Minibinder design against a Streptosporangiaceae acyl carrier protein

The target is an acyl carrier protein from Streptosporangiaceae.

Target sequence: MDESRASIAAVISCTVAQVTGRESPREDPHLNLLDDFGVDSLALLEVVEILEKRFQVTIPDEDTGQMRTLGDLMSVLQRLTDPTSLRHR

Starting minibinder: SSSSPSSVAAVLRFADELVDEVLREVEEEKDKEAAIAFLQRKIDRLRKIIKRNPDSIRARVLRKLARVLEVVLEQLQ

Modelled complex:
Amino acid sequence: MDESRASIAAVISCTVAQVTGRESPREDPHLNLLDDFGVDSLALLEVVEILEKRFQVTIPDEDTGQMRTLGDLMSVLQRLTDPTSLRHR
Amino acid sequence: SSSSPSSVAAVLRFADELVDEVLREVEEEKDKEAAIAFLQRKIDRLRKIIKRNPDSIRARVLRKLARVLEVVLEQLQ
Repeated sequence: MDESRASIAAVISCTVAQVTGRESPREDPHLNLLDDFGVDSLALLEVVEILEKRFQVTIPDEDTGQMRTLGDLMSVLQRLTDPTSLRHR
Repeated sequence: SSSSPSSVAAVLRFADELVDEVLREVEEEKDKEAAIAFLQRKIDRLRKIIKRNPDSIRARVLRKLARVLEVVLEQLQ
């Protein structure tokens, strides 16, 4: 769903800017969270918790520990919000 | 099942990385007051994360980490 992906990317960029106090990152999935936006491990946890609340999902700690890029965040959220991957809840 | 072994291991690994990052920056900071301010900010942010979901395994690990950083902060002051 293209609208959902665009919304996810925009929410991620806004969240990263909110947590780091920096300008919103470009929505380039290859950009590195730490090296390009200063999202260290603690900032990543803050971003993850805000995203969990906003999308009403639980991001596994295994995924959080493996995230390095904006694309990693996008991919995890797309997976967790994809209707075909959700249980009948 | 709410605390599977792989989930606990992932949280512990993440906490180790976080500690290494914070302590490295504290060690590299030549201005003592800047190091104290940096460390205080990290501790405050940890406390906010813990408060949002205080009963989680993530929060339990982060509380131990916050205690470690508080000791380092006290030694700097």

All structures and binding outcomes here are computed predictions, and none comes from an experiment.

Trial 1 makes the binder mutation A10→K, which, from what the model says, likely diminishes binding. In the starting design, the initial reference, A10 on helix 1 rests against target D61 and E62. Lysine would complement those acids, yet the variant cannot be placed reliably on the target, so the spot may be too tight for a long side chain.

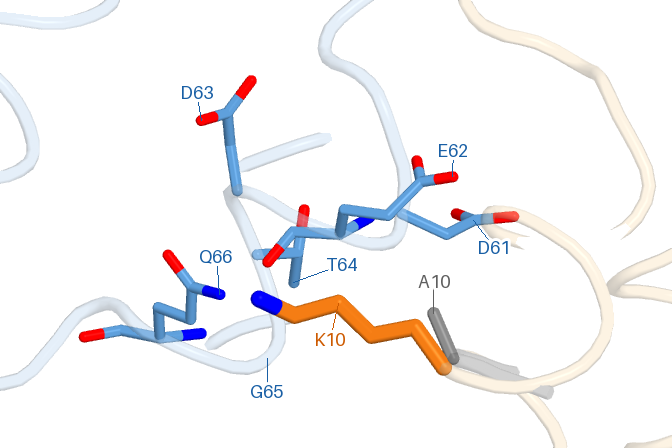
A10→K overlaid on the reference pose near target D61 and E62, with the old side chain gray, the new one orange and target residues blue. Only one of the repeated predictions is pictured each time, with dashes for its possible hydrogen bonds; the text counts only contacts that most of the models share.

Trial 2 assesses I49→Y with R58→S, and predicted binding is weaker than that of the reference. Binder I49, on helix 2, lies against target L42, L45, E46 and E49, while binder R58, on helix 3, forms salt bridges with target E49, E52 and D61. No clear binding mode emerges. Serine gives up the charge and tyrosine adds bulk, and either could be responsible.

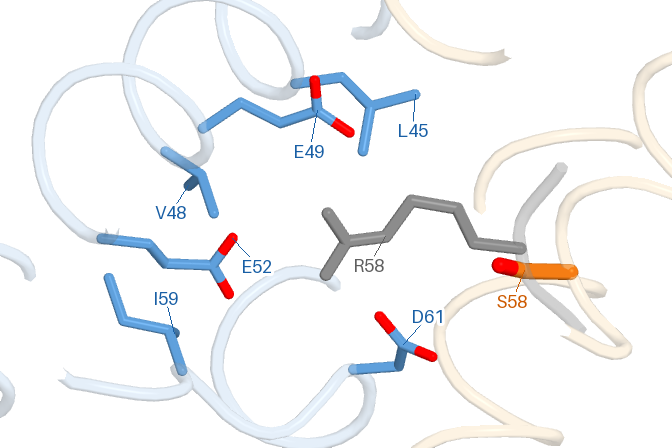
R58→S overlaid on the reference pose near target E49, E52 and D61.

Trial 3 combines F14→Q and E21→S, and the variant is predicted to bind less strongly than the reference. On binder helix 1, F14 contacts target S41, L45 and T64, and E21 hydrogen-bonds to target S41 and its backbone. The new contacts are uncertain, but lost packing or hydrogen bonds may outweigh any relief from removing an acid near target D40.

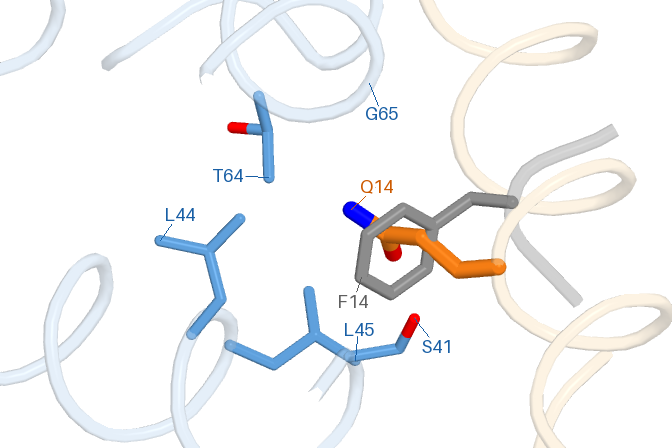
F14→Q overlaid on the reference pose near target S41, L45 and T64.

Trial 4 pairs E17→Y with L62→F and comes out as a predicted setback. Binder E17, on helix 1, only grazes target S41 and R68, while binder L62, on helix 3, meets target L45. The variant has no dependable pose. An aromatic ring might disturb the fit between the two leucines, though neither mutation is tested alone.

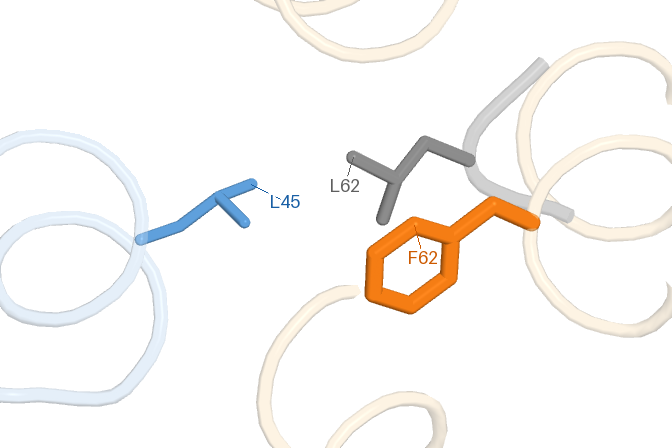
L62→F beside target L45.

Trial 5 introduces I49→R, which the model suggests weakens binding. Arginine could in principle pair with target E46 or E49, but binder I49 also covers target L42 and L45. The model settles on no arrangement for the variant, and a reasonable inference is that nonpolar contact with those leucines matters more than added charge.

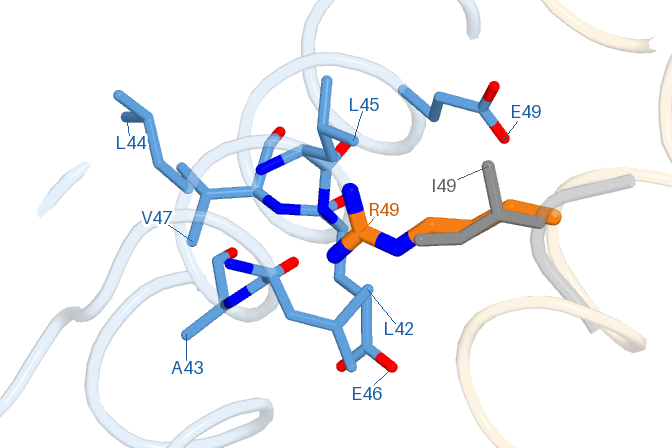
I49→R overlaid on the reference pose near target L42, L45, E46 and E49.

Trial 6 examines A10→Q with L18→N, and computed binding is weaker than the reference's. Binder L18, on helix 1, sits against target S41 and L42, and binder A10 against target D61 and E62. The variant's placement is unresolved. Asparagine may be a poor partner for the target leucine, or glutamine may crowd the space that alanine fits.

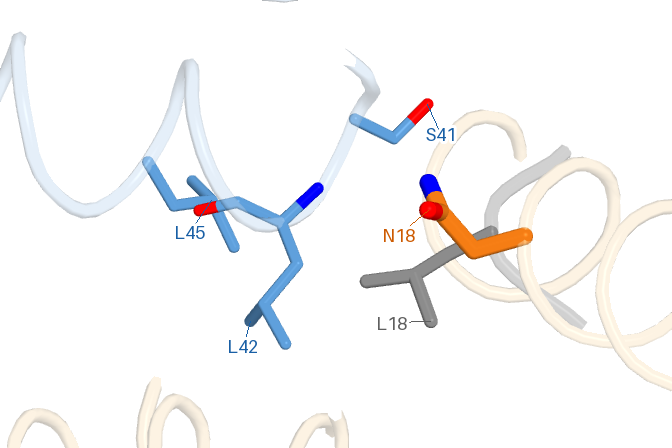
L18→N overlaid on the reference pose near target S41, L42 and L45.

Trial 7 tests S7→A, and the variant is expected to bind more strongly than the reference. Binder S7, early in helix 1, has a backbone hydrogen bond with target E62, whereas alanine just brushes target D61. These contacts do not explain the gain, though alanine's preference for helices may steady this segment. S7→A is carried forward in the new reference.

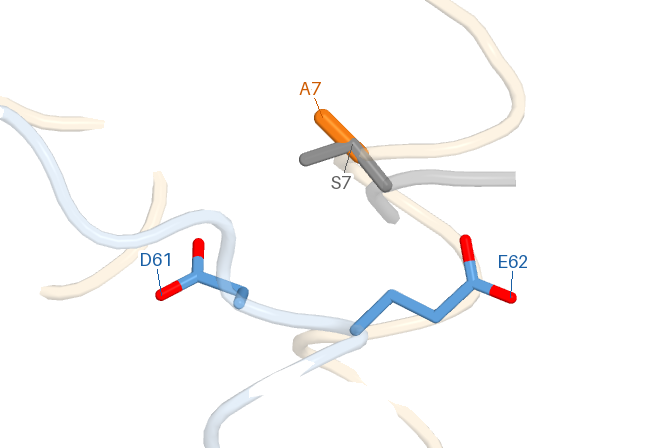
S7→A beside target D61 and E62.

Trial 8 brings together R58→Y and L62→V, and the predicted result is a large setback. Binder helix 3 loses the arginine that pairs with a cluster of target acids, and its side chain facing target L45 becomes shorter. No convincing complex forms in the model. Lost charge pairing, looser packing or both could account for this.

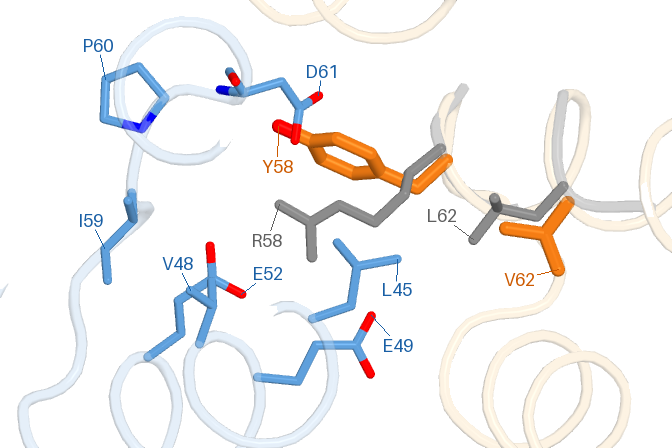
R58→Y and L62→V overlaid on the reference pose near target L45, E49, E52 and D61.

Trial 9 makes I49→K, which by the model's account likely diminishes binding greatly. Lysine's contacts cannot be assigned with confidence. As with arginine, a flexible, charged side chain seems a poor substitute for isoleucine over target L42 and L45, despite the acids next to them.

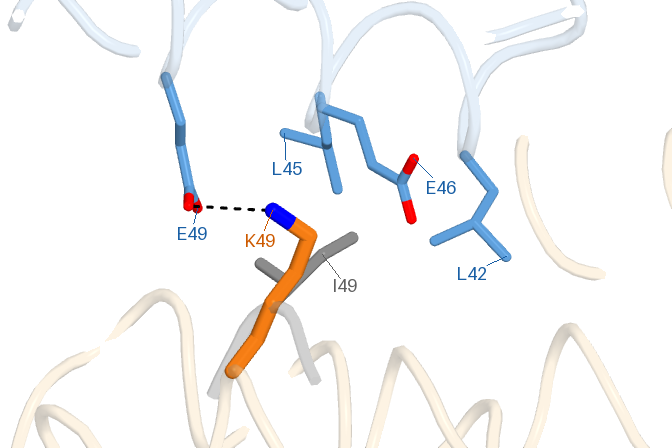
I49→K among target L42, L45, E46 and E49.

Trial 10 assesses A10→E with V11→I, and modelled binding is far weaker than that of the reference. Both original residues on binder helix 1 touch target D61, and A10 also touches target E62. The variant has no trustworthy pose. Glutamate plausibly brings repulsion and crowding, although the larger residue at binder position 11 may contribute.

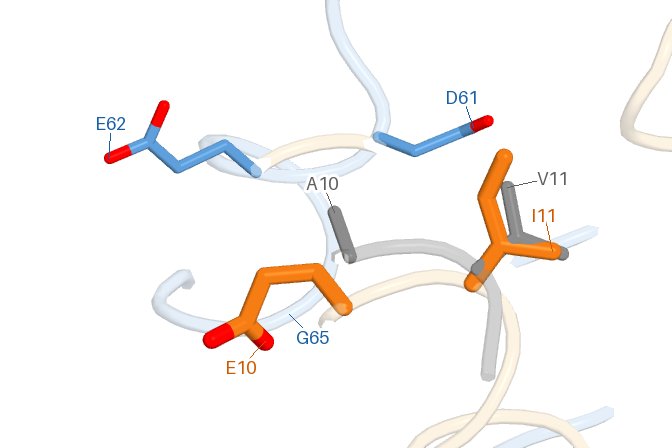
A10→E and V11→I near target D61, E62 and G65.

Trial 11 tests R45→K, and the variant is predicted to bind less strongly than the reference. Binder R45, on helix 2, lies along target L42 and forms a salt bridge with target E46. Lysine keeps the charge, yet the docking becomes uncertain, suggesting that arginine's reach or its flat, hydrogen-bonding guanidinium group matters.

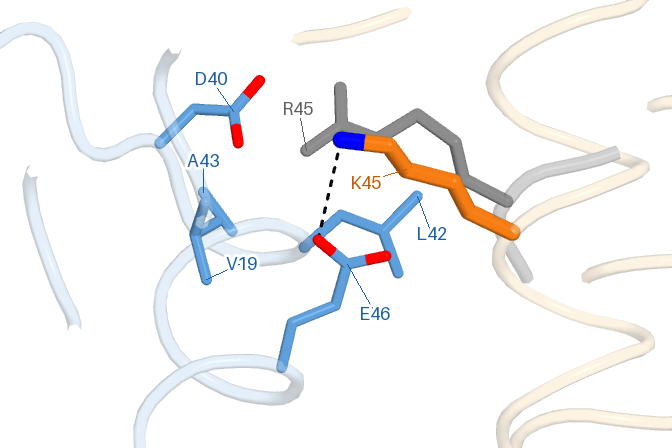
R45→K near target D40, L42, A43 and E46.

Trial 12 takes F14→Q alone, and the computed verdict is a setback. In the reference, binder F14 nestles among target S41, L44, L45, T64 and G65. Glutamine yields no well-defined complex, probably because a polar amide suits this partly hydrophobic patch poorly. The mutation is thus unfavorable in the model even without E21→S.

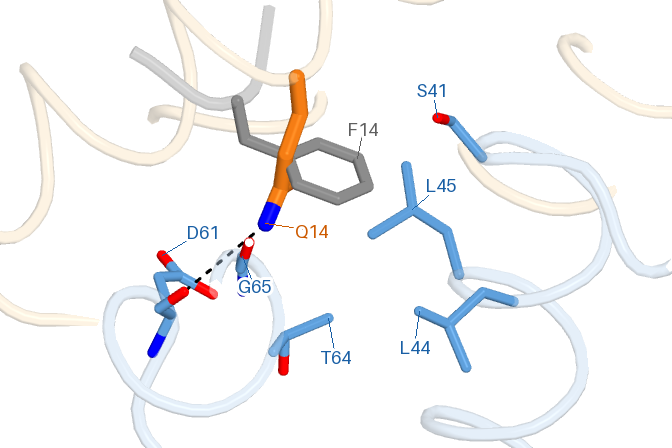
F14→Q among target S41, L44, L45, T64 and G65.

Trial 13 combines K42→H and R45→Y, which the model says likely reduce binding sharply. On binder helix 2, K42 pairs with target D40 and R45 with target E46, and both flank target L42. The new contacts are unresolved, but tyrosine is neutral and histidine mostly so, and both salt bridges are presumably lost.

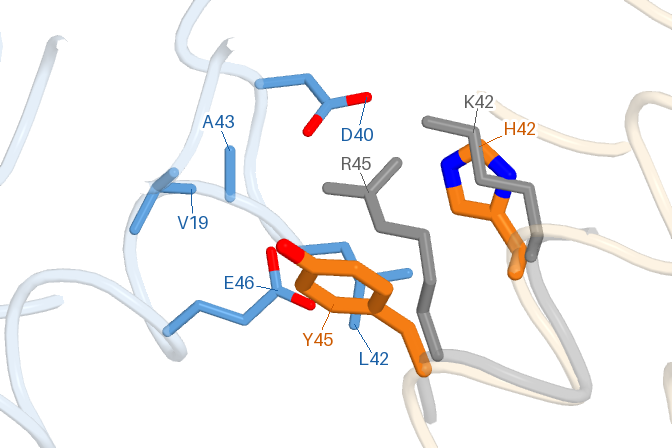
K42→H and R45→Y overlaid on the reference pose near target D40, L42 and E46.

Trial 14 examines L18→M with I49→L, and predicted binding is stronger than the reference's. Binder M18 keeps the contacts with target S41 and L42. Binder L49 stays against target L45, E46 and E49 but no longer meets target L42. Elsewhere, binder R52 now sits near the like charge of target K53. Both replacements preserve nonpolar character and may simply fit better, though their shares cannot be separated. Both join the reference.

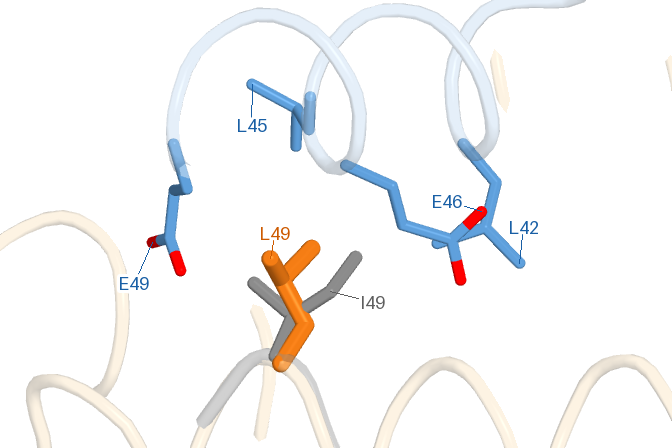
I49→L among target L42, L45, E46 and E49.

Trial 15 repeats R45→K on the updated reference, and the variant is expected to bind far less strongly. Binder R45 still engages target L42 and E46 in the reference, and lysine again leaves the binding mode undefined. A loss in two backgrounds supports the inference that positive charge alone is insufficient here.

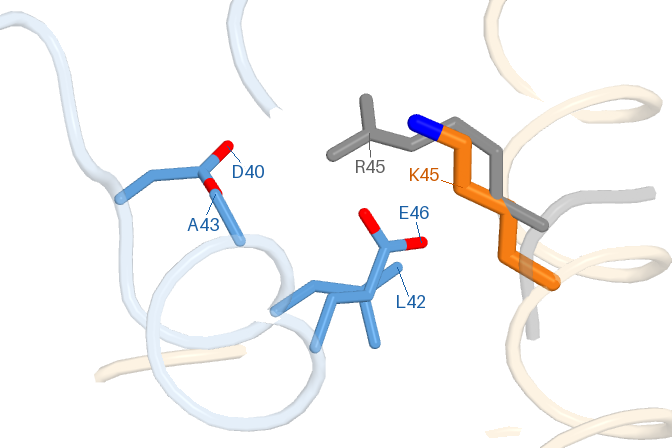
R45→K beside target D40, L42, A43 and E46.

Trial 16 pairs E17→K with R52→A and amounts to a predicted improvement. Binder position 17 trades a salt bridge with target R68 for a like-charge approach, which does not explain a gain. On binder helix 2, A52 rests against target E49, where arginine had a salt bridge but also lay close to target K53. Relief of that repulsion may help, but neither mutation is isolated. Both are carried forward.

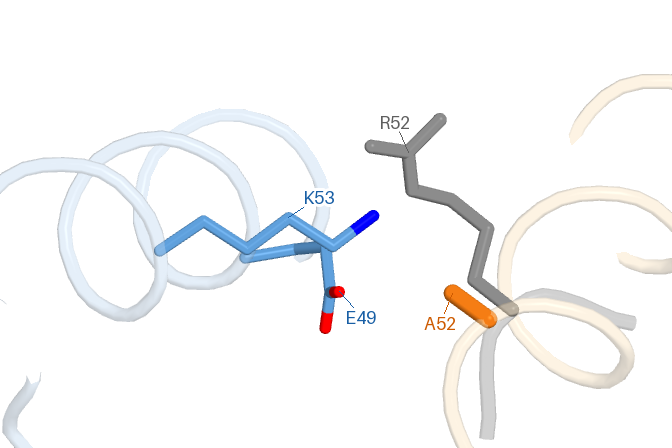
R52→A beside target E49 and K53.

Trial 17 introduces F14→I and V22→I, which according to the model likely enhance binding. Binder I14 retains target L45, T64 and G65 as partners while giving up target S41 and L44. Binder position 22, also on helix 1, has no lasting target contact before or after. Set beside the glutamine result, this suggests that position 14 needs a hydrophobic side chain but not a ring. The gain could come from its fit or from I22 acting within the binder, and both enter the reference.

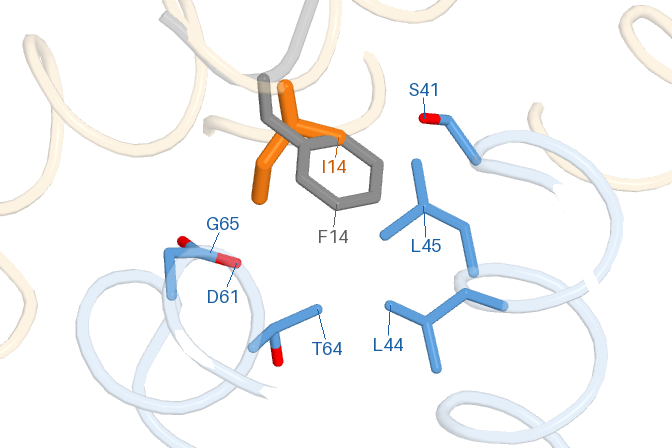
F14→I among target S41, L44, L45, T64 and G65.

Trial 18 assesses V19→L with E25→K, and computed binding is on par with that of the reference. On binder helix 1, position 19 makes no consistent target contact with either side chain. Binder E25 lies near target D40, and lysine removes that like-charge pairing without finding a partner. Both positions appear peripheral, and neither mutation is kept.

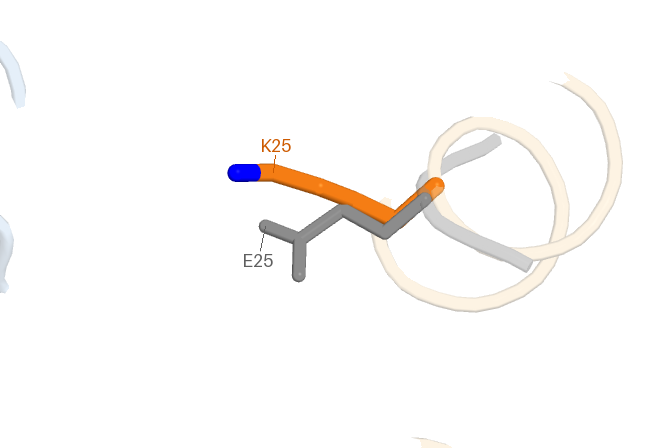
E25→K, with no target residue close enough to be drawn.

The best design overall is the one from trial 17, carrying S7→A, F14→I, E17→K, L18→M, V22→I, I49→L and R52→A. It is predicted to bind far better than the starting design, and its interface is modelled with confidence.

Final sequence: SSSSPSAVAAVLRIADKMVDEILREVEEEKDKEAAIAFLQRKIDRLRKLIKANPDSIRARVLRKLARVLEVVLEQLQ

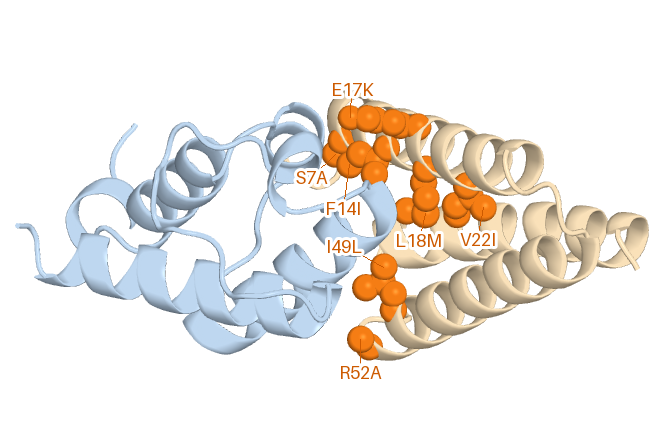
The whole final complex, with the target pale blue, the binder pale orange and side chains that differ from the start as orange spheres.

The predictions favor a binder that covers target L42 and L45 with nonpolar side chains, here I14, M18, L49 and L62. Around that center, they favor basic residues facing the target's acids: binder K42 with target D40, binder R45 with target E46, and binder R58 with target E52 and D61. Binder E21 adds hydrogen bonds to target S41. Small residues suit the stretch facing target D61 and E62, where binder A10 and V11 supply packing and, in the final model, binder S6 and A7 hydrogen-bond to target E62, the latter through a backbone bond. Alanine also fits binder position 52, beside target E49 and K53.

The predictions argue most directly against lysine at binder position 10 or 45, glutamine at 14, and either lysine or arginine at 49. Replacing binder E21, K42, R58 or L62, making position 18 polar, or putting glutamine or glutamate at 10 also fares poorly, though only in paired mutations. Although this face of the target is acidic, the model favors keeping close nonpolar contacts over exchanging them for more positive charge.